The target was a DUF4939 domain-containing protein from Astatotilapia calliptera.

Target sequence: LEGDSSHPAPQETLAAATAGPSSAATPSSDGPLPSPEPFTGETEKCSGFLAQCSLIFCEQRRFHNNDGAKIAFFVQMLRDRALKWAQVVLNSDPEISFERFVASFKTVFNREECHM

Starting minibinder sequence: NKTLLDRAKEFLREEMREIKRALQEALDSDGPYNENYIRRLMEKLYRYEQLLEFLEEIEKKNNQ

The two are predicted to dock like this:
Amino acid sequence: LEGDSSHPAPQETLAAATAGPSSAATPSSDGPLPSPEPFTGETEKCSGFLAQCSLIFCEQRRFHNNDGAKIAFFVQMLRDRALKWAQVVLNSDPEISFERFVASFKTVFNREECHM
Amino acid sequence: NKTLLDRAKEFLREEMREIKRALQEALDSDGPYNENYIRRLMEKLYRYEQLLEFLEEIEKKNNQ
Repeated sequence: LEGDSSHPAPQETLAAATAGPSSAATPSSDGPLPSPEPFTGETEKCSGFLAQCSLIFCEQRRFHNNDGAKIAFFVQMLRDRALKWAQVVLNSDPEISFERFVASFKTVFNREECHM
Repeated sequence: NKTLLDRAKEFLREEMREIKRALQEALDSDGPYNENYIRRLMEKLYRYEQLLEFLEEIEKKNNQ
């Protein structure tokens, strides 16, 4: 279930509960390191990708107060034009905070941001 | 006193260490049907290596 109504974070589907709003994402994740679906730059998937990353960052202590870990995890889940964009940003501002990185990411990939 | 890049690289190295352990365990087992699992681990390891190299190049530029 990808969410039947507007819900910001919670979640019987996330996981379940943590992997995203839908259990459909789990059939392809049989590695030793759980991760969200990779993001290739499709605008309609941006909000789901951000939600999955946000839940992981809240749940795992290794990300708390650690923007470097958050950015590394986020970027390694990117593909194609999304990855290229992230590399350009990090080249230009290697001290960028995660908050600013995500804000910039949203302006480029999340056209639905104005509906939320 | 660690920079953003120091922390990002530290995270990647820890993740790569875990992937390498999983890869070693898979290679040591007698499971030919593990081929897809091993391939996915190698692909993941390759991506982490590429990102780590990228961050090292940025850091090198910043320190010069």

All structures and binding outcomes were computed predictions, and none was tested by experiment.

The first variant carried L12F and A22W, both in the binder's first helix. L12 had rested against target A72, while A22 had no lasting contact. Predicted binding moved upward from the starting design, and both changes were kept. F12 retained A72 and also reached target Q76, whereas W22 only grazed target S29. Binder L51 and F54 lost target V75 and N91, respectively. The larger ring at position 12 plausibly covered more of the target helix, although neither change was tested alone.

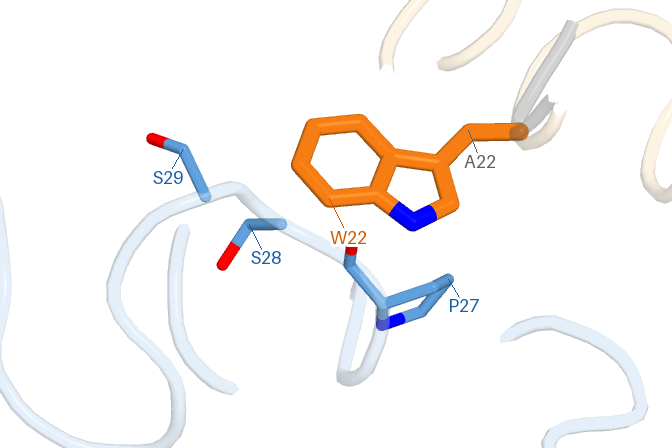
A22W near target P27, S28 and S29, with the old binder laid onto the new pose, the old side chain gray, the new one orange and target residues blue. In every panel, a dashed line is a polar contact in that particular model; only those that persist from model to model count as bonds in the text.

Two changes were next made in the second helix, R40Y and R47Q. In the best design so far, R40 had no steady partner, and R47 lay against the similarly charged target R79. The predicted outcome for binding was a decline, and the pair was dropped. In a shifted pose, Y40 brushed target T18 and Q47 hydrogen-bonded to the backbone of target Q76. Binder K44 also bonded to Q76 but came close to R79, so the repulsion may simply have passed to another residue.

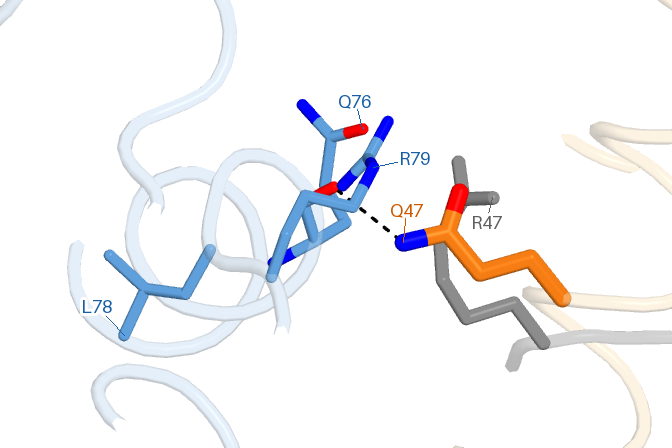
R47Q beside target Q76, L78 and R79.

E15W and R47D altered one charged residue in each helix. E15 had formed a salt bridge with target R62, and R47 had lain against target R79. Carrying these changes, the binder was predicted to be severely impaired in binding relative to the best design so far. It could not be placed reliably on the target and was discarded. Aspartate might in principle complement R79, but any benefit was perhaps outweighed by trading a salt bridge for a bulky, neutral ring.

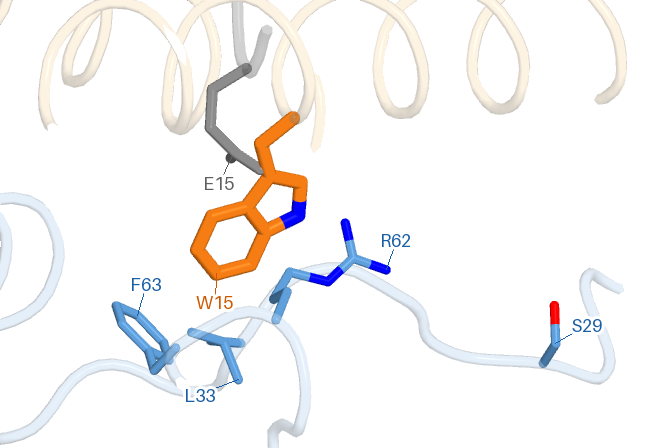
E15W with target S29, L33, R62 and F63.

A8G in the first helix was paired with F54H in the second. A8 had sat against target G68, and F54 against target Q87, L90 and N91. The pair seemed to diminish predicted affinity greatly and was set aside. No dependable pose emerged to explain the loss. Glycine tends to destabilize helices, and histidine is more polar than phenylalanine, so either could have contributed.

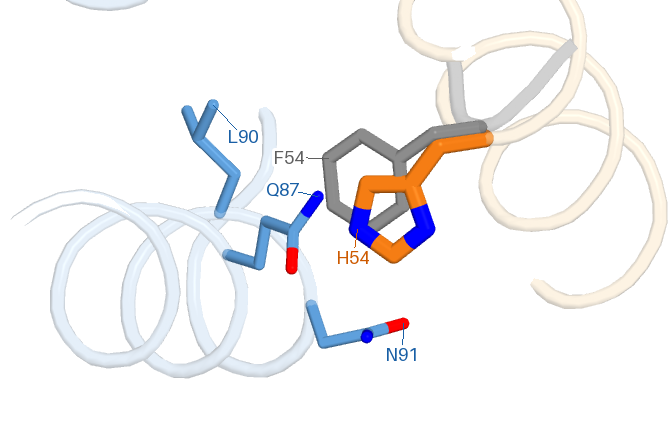
F54H near target Q87, L90 and N91, with the variant laid onto the earlier design's pose.

L55F and I58V lay toward the end of the second helix. L55 had made no steady contact, while I58 had touched target L90, N91 and P94. With these changes, the modelled complex seemed more tightly bound, and this variant became the best design so far. The pose shifted, with F55 meeting L90, V58 keeping only P94, and binder F54 regaining N91. Binder L4 lost target D67, G68 and I96. A larger side chain at 55 and a smaller one at 58 may together have fitted the surface around L90 more closely.

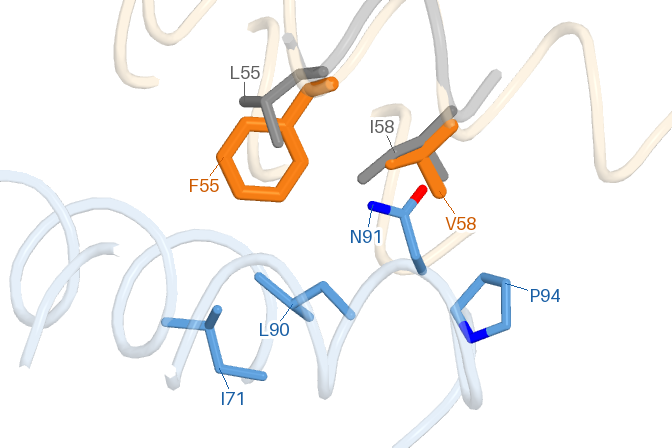
I58V and L55F with target I71, L90, N91 and P94.

W22Q and V58L revisited an altered position in each helix. W22 had been skimming target H7, and V58 had rested on target P94. Per the model, binding moved downward relative to the best design so far, so W22 and V58 stayed. Q22 found no steady partner, and L58 met target L90 and N91 instead of P94. As the pose shifted, binder N62 gained a hydrogen bond to target E95, but binder F54 lost N91. The longer leucine may have disturbed the neighboring aromatic packing.

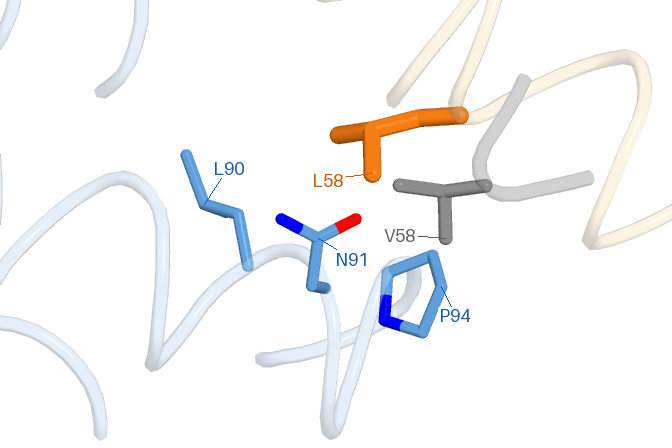
V58L beside target L90, N91 and P94.

The first helix then received L5F and A8Q. L5 had only brushed target P94, and A8 had lain against target G68. The computed outcome was a decline in binding, and neither change was retained. F5 reached target P94 and E95 and Q8 stayed on G68, but the binder moved and its L4 lost target I71. Because glycine allows a close approach to the target's backbone, glutamine may have been too large opposite G68.

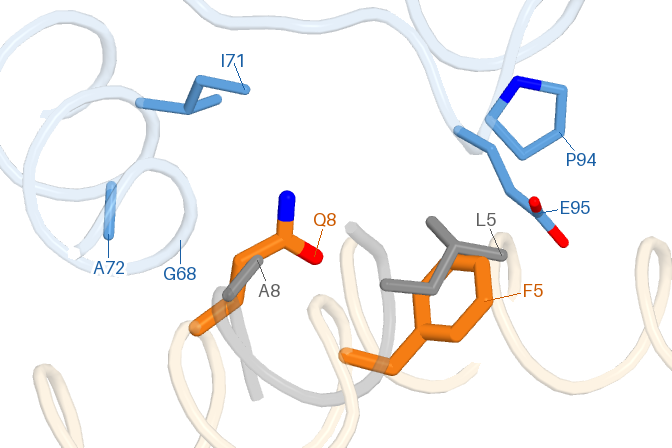
A8Q and L5F with target G68, I71, A72, P94 and E95.

L5F was also combined with Y46V in the second helix. L5 had lightly touched target P94, while Y46 had no regular contact. This binder was predicted to be greatly impaired in binding and was not kept. F5 settled against target L90 and P94 in a shifted pose, binder F54 lost target N91, and V46 remained out of contact. The ring at position 5 may have displaced the binder, or valine, a poor helix former, may have weakened its fold.

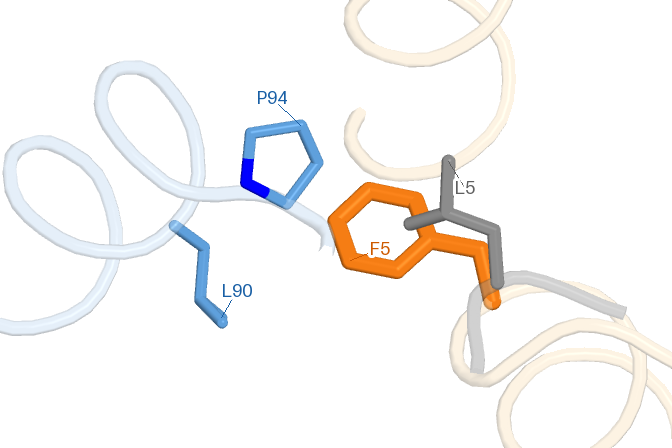
L5F near target L90 and P94, with the old binder laid onto the new pose.

Another variant joined L4P, early in the first helix, with K44H in the second. L4 had contacted target I71, and K44 had lacked a steady partner. The changes appeared to reduce predicted affinity sharply and were rejected. P4 merely grazed target G68, although in the altered pose H44 met target L33 and binder R47 hydrogen-bonded to the backbone of target L78. Losing the nonpolar contact with I71 was a plausible cost, and proline may also have distorted the start of the helix.

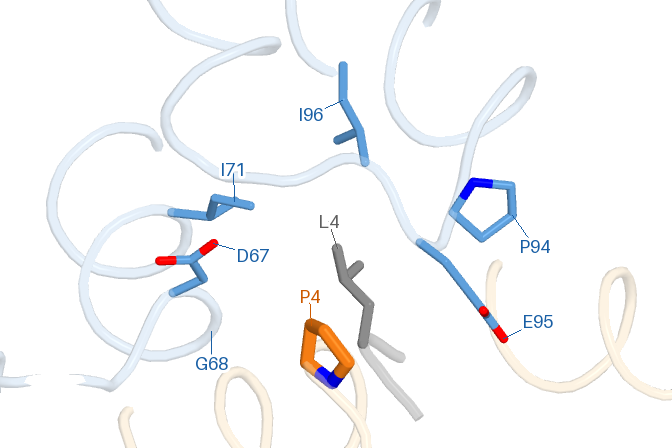
L4P with target D67, G68, I71, P94, E95 and I96.

Y33L and F54I both fell in the second helix. Y33 had no lasting contact, whereas F54 had spanned target Q87, L90 and N91. With this pair, the modelled complex seemed far more loosely bound, and the best design so far stood. L33 made no steady contact either, and I54 held only Q87. The binder shifted, separating its F12 from target Q76 and its V58 from target P94, and breaking the hydrogen bond from its Y48 to Q76. Hydrophobicity alone was apparently no substitute for the reach of the phenyl ring.

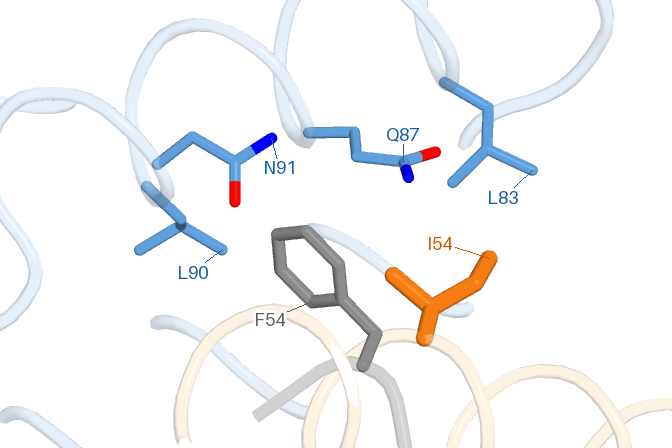
F54I beside target L83, Q87, L90 and N91.

F54H returned alongside E25N in the first helix. E25 had no stable partner, and F54 had covered target Q87, L90 and N91. Predicted binding moved steeply downward, and the variant was dropped. N25 stayed out of contact, while H54, like isoleucine before it, kept only Q87. In the shifted pose, binder V58 picked up N91 and binder F12 lost target Q76. The smaller, more polar ring probably suited L90 less well.

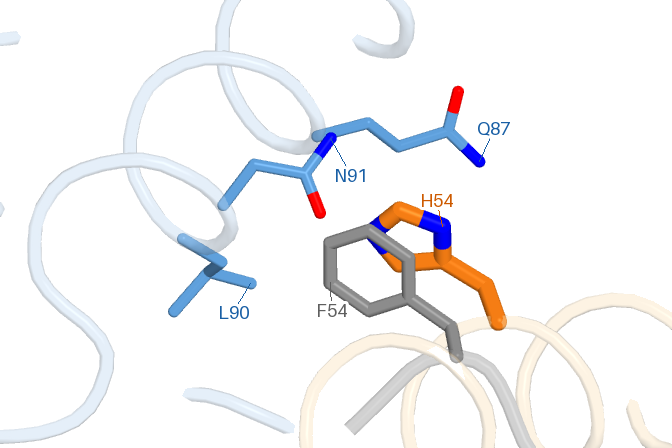
F54H beside target Q87, L90 and N91.

The binder was next given T3N, in its opening loop, and L51N, in the second helix. T3 had skimmed target E95, and L51 had leaned on target Q76. The outcome was a large predicted decline in binding, so neither was adopted. The pose changed, N3 had no steady contact, and N51 only glanced off target V75, Q76 and L83. A short, polar amide was probably a poor replacement for leucine against this partly nonpolar patch.

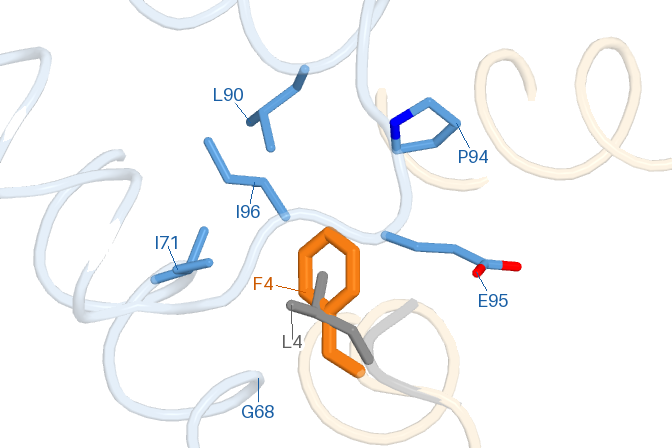
L4F near target G68, I71, L90, P94, E95 and I96, with the old binder laid onto the new pose.

That variant in fact came after one carrying L4F and E15D, both in the first helix. L4 had touched target I71, and E15 had paired with target R62. Carrying these changes, the binder was much impaired in predicted binding and was passed over. F4 spread across target G68, I71, L90, P94 and E95, and D15 preserved the salt bridge, so the contacts did not explain the loss. The bulkier ring or the shorter acid may have forced the accompanying shift in pose.

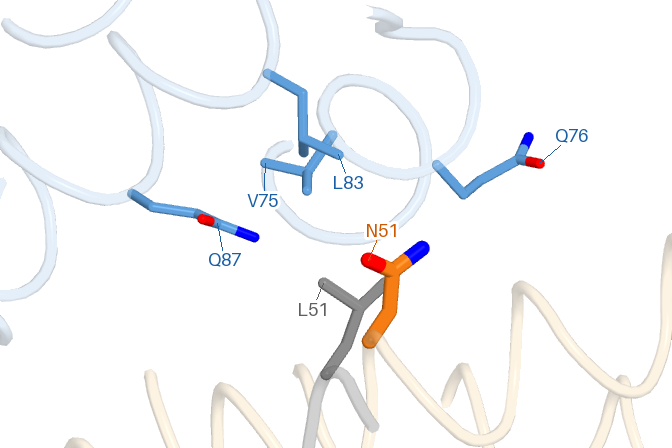
L51N with target V75, Q76, L83 and Q87.

F11L in the first helix was combined with K61F in the second. F11 had nestled among target F63, A69, A72 and F73, while K61 had scarcely reached target N91. The combination seemed to diminish computed affinity severely and was discarded. No trustworthy pose was obtained. Leucine may have underfilled the hydrophobic site, although an effect of K61F could not be excluded.

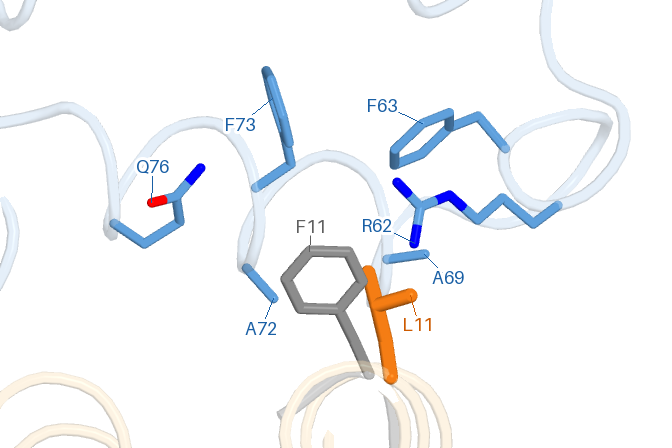
F11L near target R62, F63, A69, A72, F73 and Q76, with the variant laid onto the earlier design's pose.

Y48L and F54S replaced two rings in the second helix. Y48 had touched and hydrogen-bonded to target Q76, and F54 had lain across target Q87, L90 and N91. The predicted complex seemed much more loosely bound, and the changes were not kept. L48 still touched Q76 but could not bond to it, while S54 made only a hydrogen bond to Q87. The pose shifted, and binder R7, A8 and F11 lost target N66, G68 and F63, respectively. The new polar bond apparently could not repay the lost packing.

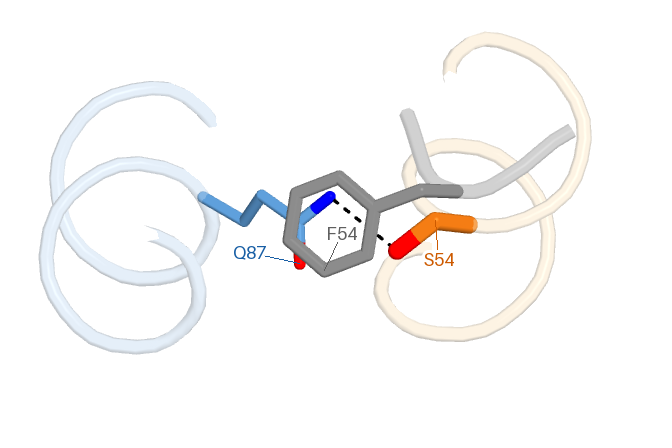
F54S near target Q87, with the old binder laid onto the new pose.

F12H and Y37H placed a histidine in each helix. F12 had contacted target A72 and Q76, and Y37 had touched target S29. Per the model, binding moved far downward, leaving the best design so far unchanged. H12 stayed on A72 and hydrogen-bonded to its backbone but lost Q76, and H37 had no steady partner. The binder shifted, and its F54 lost target N91. Here too, a hydrogen bond may have been worth less than broad contact from a larger ring.

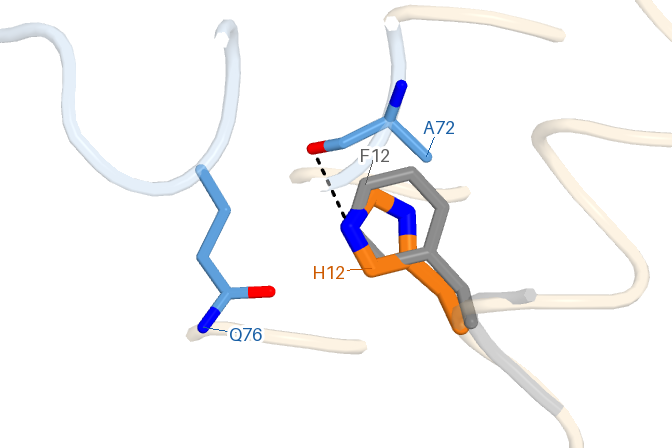
F12H beside target A72 and Q76.

The best design overall was the fifth variant, which carried L12F, A22W, L55F and I58V. Its interface was modelled with confidence, and its predicted binding was far better than that of the starting design.

Final sequence: NKTLLDRAKEFFREEMREIKRWLQEALDSDGPYNENYIRRLMEKLYRYEQLLEFFEEVEKKNNQ

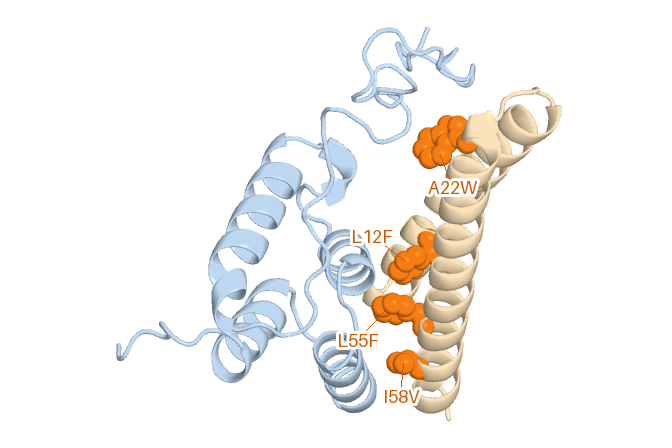
The final complex, with the target pale blue, the binder pale orange and the side chains that differ from the start as orange spheres.

The predictions favored aromatic packing on two target patches, although paired changes left each residue's share uncertain. On the binder's first helix, F11 covered target F63, A69, A72 and F73, and F12 extended the contact to target Q76. They were supported by leucine at 4 against target I71, a small alanine at 8 opposite target G68, and glutamate at 15 paired with target R62. On the second helix, Y48 and L51 held Q76, while F54, F55 and a compact V58 fitted the patch formed by target Q87, L90, N91 and P94.

The predictions disfavored variants with smaller or more polar side chains at binder positions 11, 12, 48, 51 and 54, added bulk at 4, 5, 8 or 58, a replacement for E15, or proline or glycine early in the first helix. Neither variant that removed the like charge at binder position 47 improved predicted binding, and extra contacts or hydrogen bonds often failed to help when the binder shifted away from its established packing.